How can a small protein grip a helical surface where acidic and amide side chains lie among tyrosines and leucines? It must cover the oily patches while leaving the polar groups with partners. The target here is a DMP19 family protein from Flavobacteriaceae, and the binder has 63 residues. All structures and binding effects come from a prediction model, so they are plausible guesses rather than measurements.

Target: METVLEMDREDLIVTEIDTYLNEISNYGQEIEKLNSSQRVLLIIENLQREINNGGFKQFYWNSSGDYAMETVDTLKQIGATITAGVVKKANDQFPDGLVPEDRDKRGEVLNLIGEKSSEYWNALDLKFYGPNKETGIWEIDDLPNLLIKFVKANKADFEK

Starting binder: MRFRFYRSPENRPELVDELLEEVYEMLENGTKEEAKRAILIAMRFISDREIMEELGEIYKKLQ

Computed backbone of the complex, before any changes:
């Protein structure tokens, strides 16, 4: 059985670390308990999870949206510049491109802009679900690969 | 498994159900490592906190 070898595949290693980080940070509610490298991984995994589940609209409705502005810089930090641009475009649907960190205030803005912005966000979501149908080229970075490289470059921060 | 678009609540519940069915299938009929893999794959798509906590607890018990 090669299941053990497949469980050691690099793309699942990041997910295993993320699972641990969510446990110790109370699913992001106590993100200050994480060191700076752990914070990077949690923020980017939360982005991917929310988009996989419900898209940018859900990302902003949920607590992951508290970090929407930081998410852009975090993506740049790991070299995900294409994806950082996509998230910035999504954030720019908010007035002045400023996503409120306060969830209640953010929800009020979403109620005002959400219907019109939903079509724009849906188009951006597609970039995460597959390559551009006309070109065959992904319009986001290979986040799993960039995260694996980041973990390897910062191994001391992820031990235990 | 091929990723699908998650633009509507209707698609999200079906994907979550499929991922959870795979987890419990592996817990019942698979190896420990197959169950661990199914849980990690599910964690990439399931954002419901109570479900994430339950899967996390199961994952720890498989260690």
């Amino acid at each position: 059985m090669e299941t053990v070898l497949e469980m050691d595949r690099e793309d699942l290693i990041v997910t295993e670390i993320d699972t641990y980080l969510n446990e110790i940070s109370n699913y992001g509610q106590e993100i200050e308990k994480l060191n700076s490298s752990q914070r990077v991984l949690l923020i980017i995994e939360n982005l991917q999870r929310e988009i996989n589940n419900g898209g940018f609209k859900q990302f902003y409705w949920n607590s992951s949206g508290d970090y929407a502005m930081e998410t852009v810089d975090t993506l740049k930090q790991i070299g995900a510049t294409i994806t950082a641009g996509v998230v910035k475009k999504a954030n720019d649907q908010f007035p002045d491109g400023l996503v409120p960190e306060d969830r209640d205030k953010r929800g009020e803005v979403l109620n005002l802009i959400g219907e019109k912005s939903s079509e724009y966000w849906n188009a951006l979501d597609l970039k995460f679900y597959g390559p551009n149908k006309e070109t065959g080229i992904w319009e986001i970075d290979d986040l799993p690969n960039l995260l694996i490289k980041f973990v390897k470059a910062n191994k001391a921060d992820f031990e235990k | 498994m091929r990723f699908r678009f998650y633009r509507s609540p209707e698609n999200r519940p079906e994907l979550v159900d499929e991922l959870l069915e795979e987890v419990y299938e592996m817990l019942e009929n698979g190896t420990k490592e197959e169950a661990k893999r199914a849980i990690l794959i599910a964690m990439r798509f399931i954002s419901d906190r109570e479900i994430m906590e339950e899967l996390g607890e199961i994952y720890k018990k498989l260690q």

Changes always refer to the binder. Each candidate is made from and compared with the reference, the best design so far.

Q: What does I41->H/M52->E/E53->S do to the starting binder?

A: Predicted affinity decreases sharply, and no reliable pose emerges. In the reference, I41 grazes target L12, M52 lies against target Y27 and R49, and E53 also meets Y27. Losing nonpolar cover may hurt, but no change is tested alone.

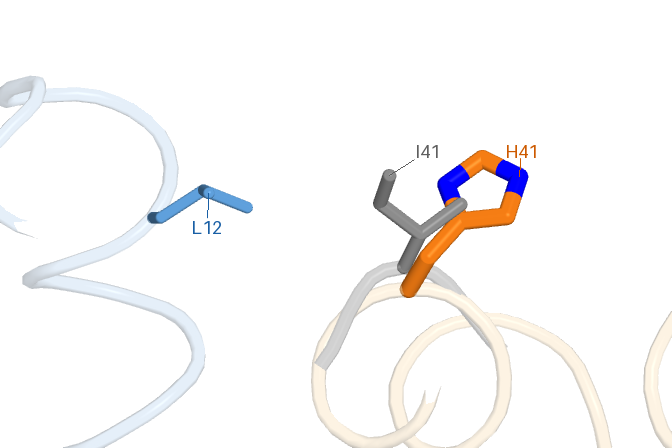
I41->H overlaid on the earlier pose near target L12, with old side chains gray, new ones orange and target residues blue. Only one of the repeated predictions is pictured each time, with dashes for its possible hydrogen bonds; the text goes by what most predictions agree on, which may be fewer bonds.

Q: How does the loop change F5->M/Y6->H/R7->N fare?

A: It scores level with the reference. Faint contacts with target Y129 disappear, while the new N7 hydrogen-bonds to target N52 in a shifted pose. The reference stays.

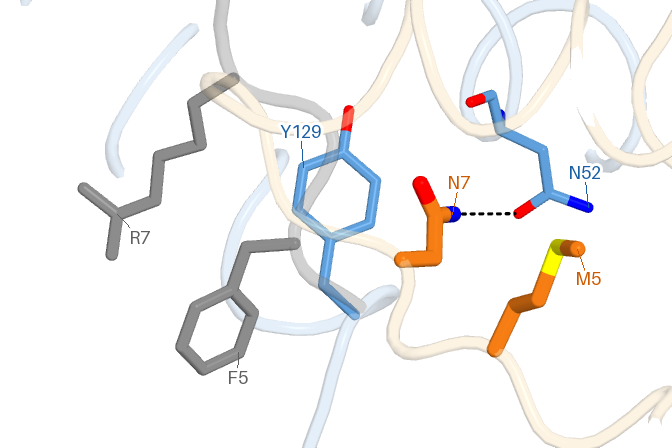
R7->N/F5->M near target N52 and Y129, with the old binder overlaid on the new pose.

Q: What about L15->F, in helix 1?

A: The predicted effect is negative, with no dependable pose. L15 has no lasting target contact, so contacts offer no explanation; the ring might disturb the binder's own packing.

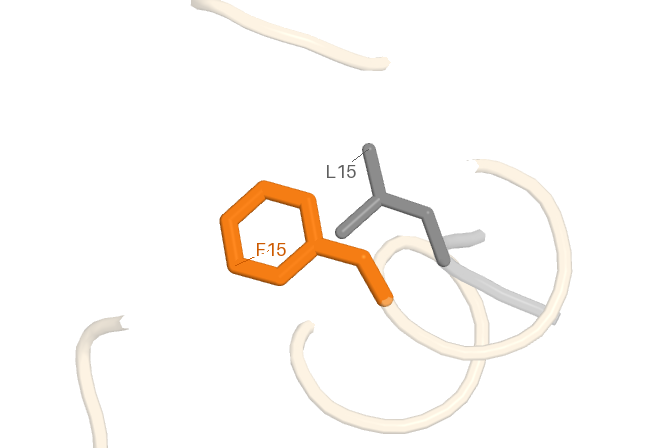
L15->F, with no target residue close enough to draw.

Q: Does Y6->M/R7->H/E53->I alter the prediction?

A: Hardly, so it is not kept. The pose shifts, but both loop residues still brush target Y129, and isoleucine in helix 3 rests on target Y27 as glutamate did.

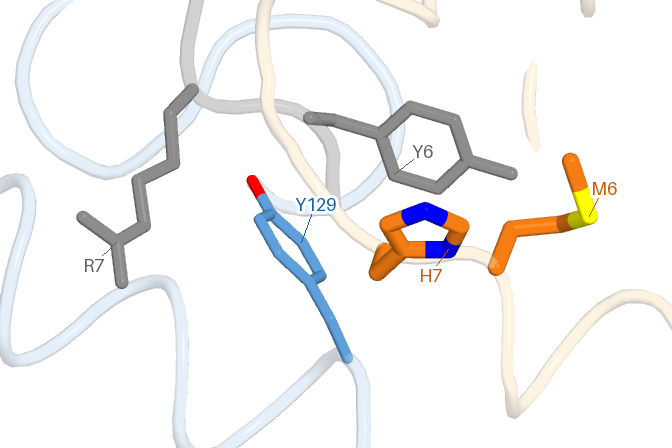
R7->H/Y6->M near target Y129, with the old binder overlaid on the new pose.

Q: What follows from Y6->E/L40->R/M52->Q?

A: The candidate is far less likely to bind, by the model, and has no trustworthy pose. L40 in helix 2 had nestled against target L12, T15 and E16. Making it and M52 polar plausibly spoils close packing, though the blame cannot be divided.

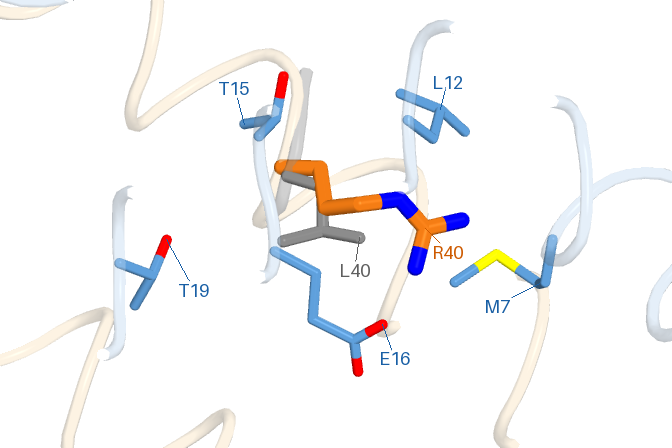
L40->R overlaid on the earlier pose near target L12, T15 and E16.

Q: Does E33->D matter?

A: Predicted affinity is essentially unchanged, although the pose moves. Neither acid at this helix 2 position holds a target contact, and the reference stands.

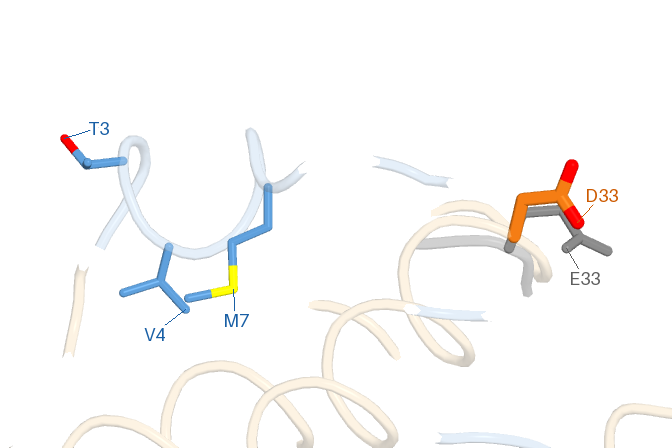
E33->D near target T3, V4 and M7.

Q: What is the effect of Y6->P/M26->K/M43->Y?

A: It is computed to be favorable, giving a new reference with a shifted pose. M43 in helix 2 packed against target T19. Tyrosine also reaches target T15, D18 and R49 and hydrogen-bonds to N22, keeping the backbone bond to R49. A ring with a polar tip seems suited to this mixed surface, though its contribution is not isolated. P6 only skims the target, and K26 makes no lasting contact.

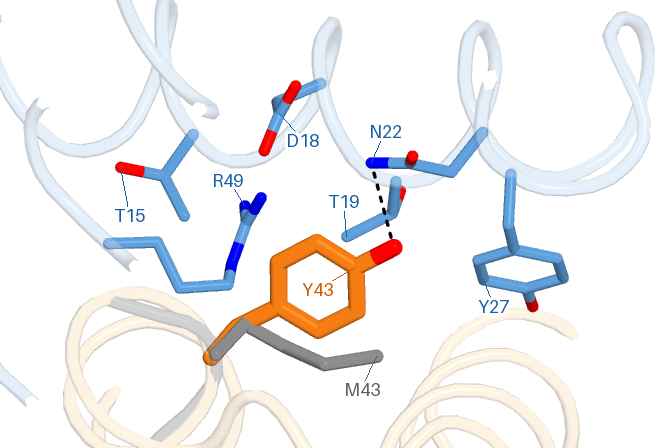
M43->Y among target T15, D18, T19, N22 and R49.

Q: How does R49->E, in helix 3, compare?

A: It scores below the reference. Glutamate still touches target Y27 but loses arginine's hydrogen bond to target N26. A long, positive donor probably suits this acidic target better.

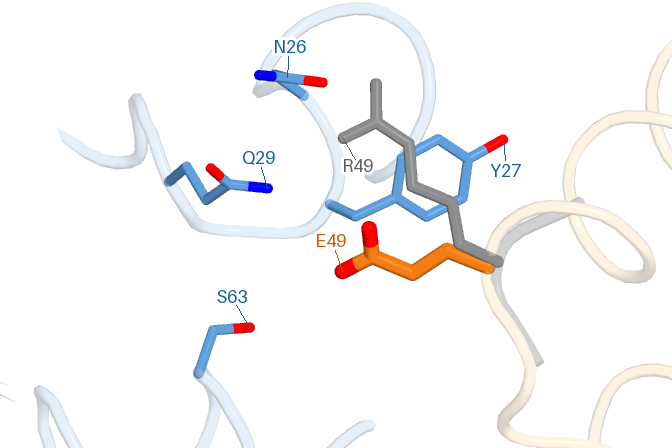
R49->E near target N26 and Y27.

Q: What happens with G56->R?

A: Predicted affinity increases, and the change is kept. Glycine offered no steady contact from helix 3. Arginine lies along target T19 and Y20, hydrogen-bonds to T19 and forms a salt bridge with E23, apparently using both its carbon chain and its charged tip.

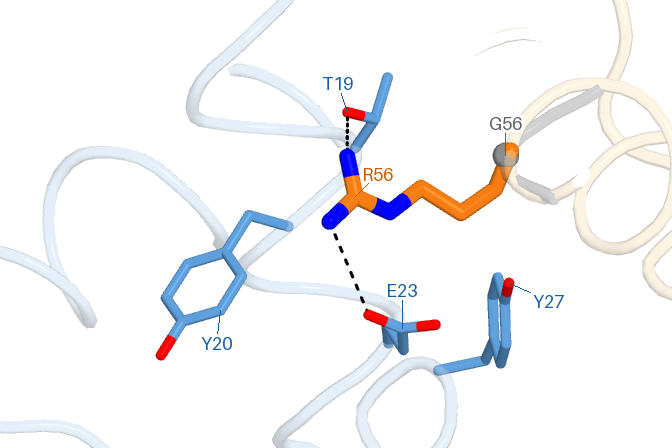
G56->R beside target T19, Y20 and E23.

Q: And S8->T/P13->A/S47->A?

A: The predicted effect is positive, and this becomes the reference. Loop residue 47 gives up hydrogen bonds to target N53 and Q58 but still touches N53. T8 brushes target L126 and Y129, while A13 makes no steady contact. Binder R7 gains a hydrogen bond to target N52, and binder R12 a salt bridge with target D125. These may outweigh the losses, which include binder R2's contacts.

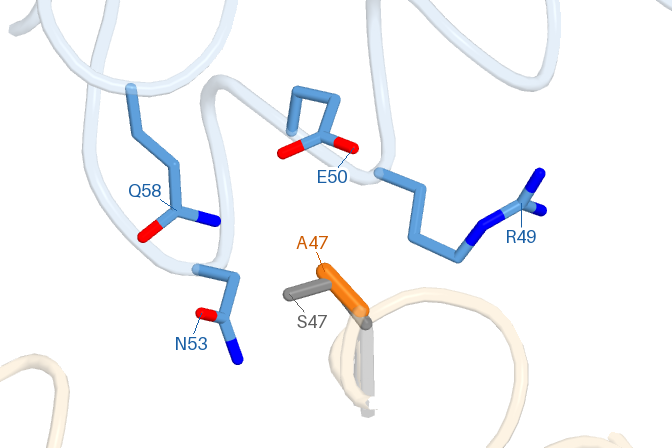
S47->A near target N53 and Q58.

Q: Where does R12->Y/Y43->R/R56->H rank?

A: It scores far below the reference. Position 12 in helix 1 loses its bonds to target D125 and Y129. R43 loses the hydrogen bond to target N22 and brings positive charge near target R49. H56 trades the salt bridge with target E23 for a hydrogen bond. Any of these could contribute.

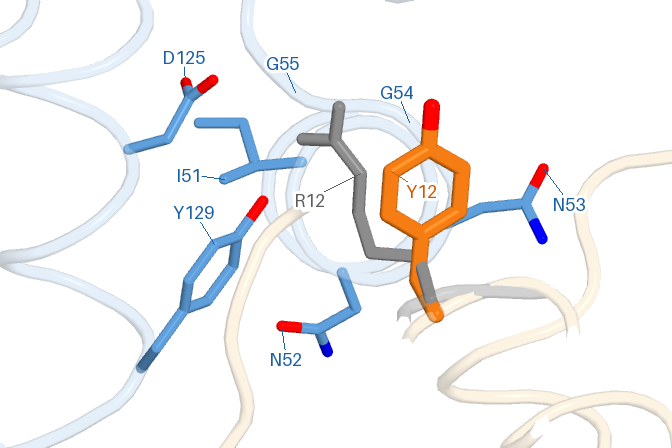
R12->Y near target N53, G54, D125 and Y129.

Q: What does A47->P do?

A: It is computed to be strongly unfavorable. Proline adds contacts with target R49 and E50, but binder Y43 and R44 lose their packing against target T15. The rigid ring may nudge helix 2 out of place.

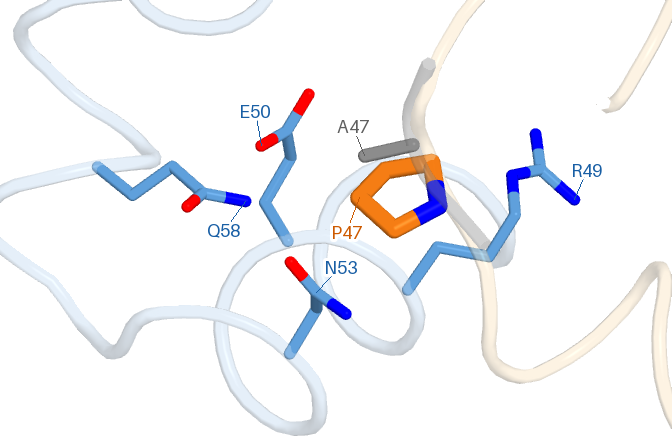
A47->P near target R49, E50 and N53.

Q: How does P9->L/E18->A/E53->K perform?

A: It is more likely to bind, by the model, and becomes the reference. L9 in the loop keeps proline's contacts with target N122 and L126 but not Y129, A18 has no steady contact, and K53 stays on target Y27. The contacts do not explain the gain; shedding two negative charges may help against an acidic target.

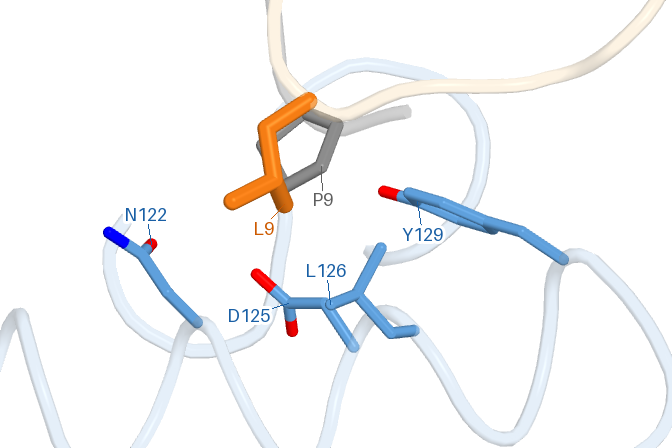
P9->L near target N122, L126 and Y129.

Q: What comes of F45->L, in helix 2?

A: Predicted affinity decreases steeply. Leucine still touches target N52, but hydrogen bonds from the binder backbone at 44 and 45 to target N52 and N53 vanish. The phenyl ring may hold this helix end in position.

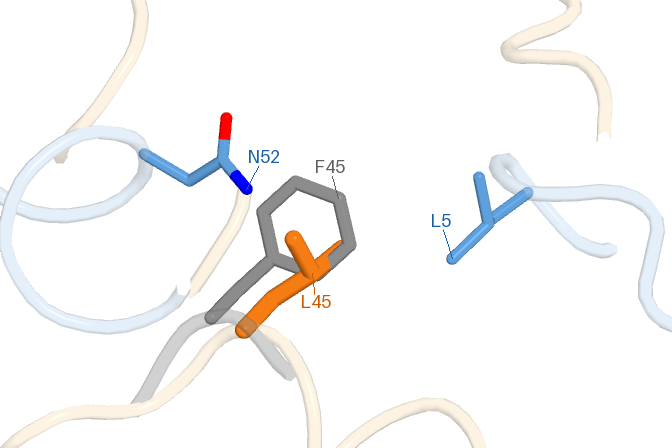
F45->L near target L5 and N52.

Q: What about A47->T/R49->F/K60->Y?

A: The predicted effect is strongly negative, although T47 gains a hydrogen bond to target Q58. F49 lacks the bond that arginine now makes to target S63, and Y60 in helix 3 loses lysine's salt bridge with target E23. Removing two positive charges is a plausible cause, but is not tested separately.

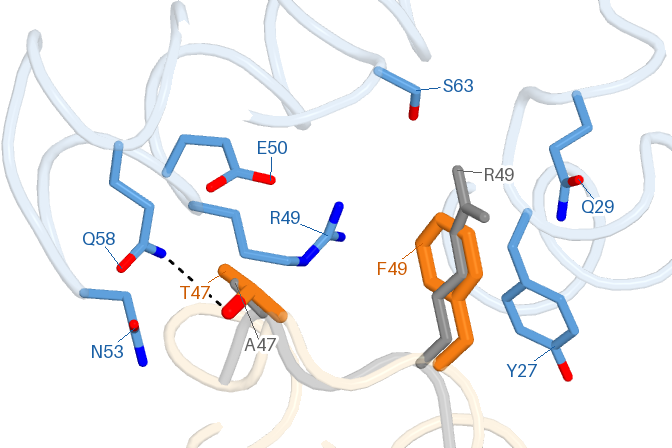
A47->T/R49->F near target Y27, N53, Q58 and S63.

Q: How does F45->E fare?

A: It scores below the reference. Glutamate hydrogen-bonds to target N52, yet the same two backbone bonds disappear as with leucine, again suggesting a positioning role for the ring.

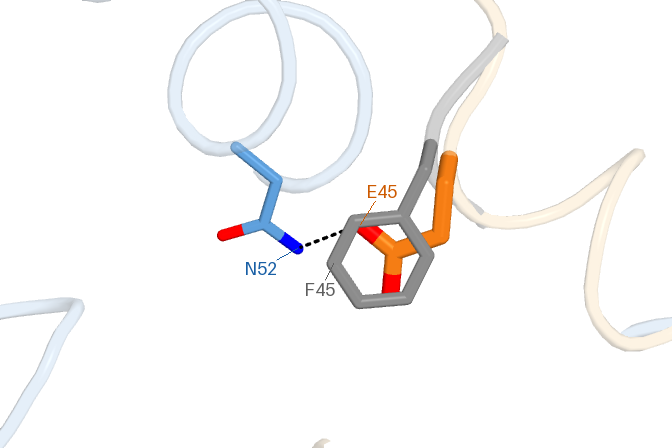
F45->E beside target N52.

The best design is therefore the P9->L/E18->A/E53->K candidate, which also carries Y6->P/M26->K/M43->Y, G56->R and S8->T/P13->A/S47->A. It scores far above the start, with a confidently predicted interface.

Final binder: MRFRFPRTLENRAELVDALLEEVYEKLENGTKEEAKRAILIAYRFIADREIMKELREIYKKLQ

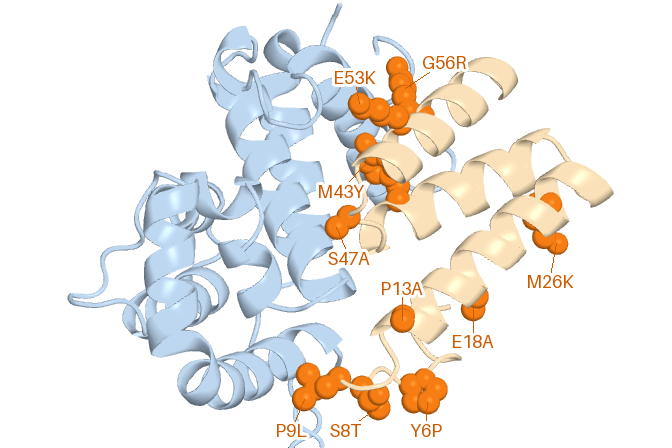
The final complex, with the target pale blue, the binder pale orange and side chains that differ from the start as orange spheres.

So what does this target want? The predictions favor a nonpolar and aromatic center: binder L40 against target L12 and T15, M52 against target Y27, Y43 reaching target N22, and F45 beside target N52, with a small alanine at 47. Around it they favor long, positive side chains: binder R12 for target D125, R44 for target D11, R56 and K60 for target E23, and R49 along target Y27. Evidence is most direct at binder positions 45, 47, 49 and 56, each changed alone. The predictions argue against an acid at 49, proline at 47, leucine or glutamate at 45 and phenylalanine at 15, and more tentatively against polar replacements at 40 and 52.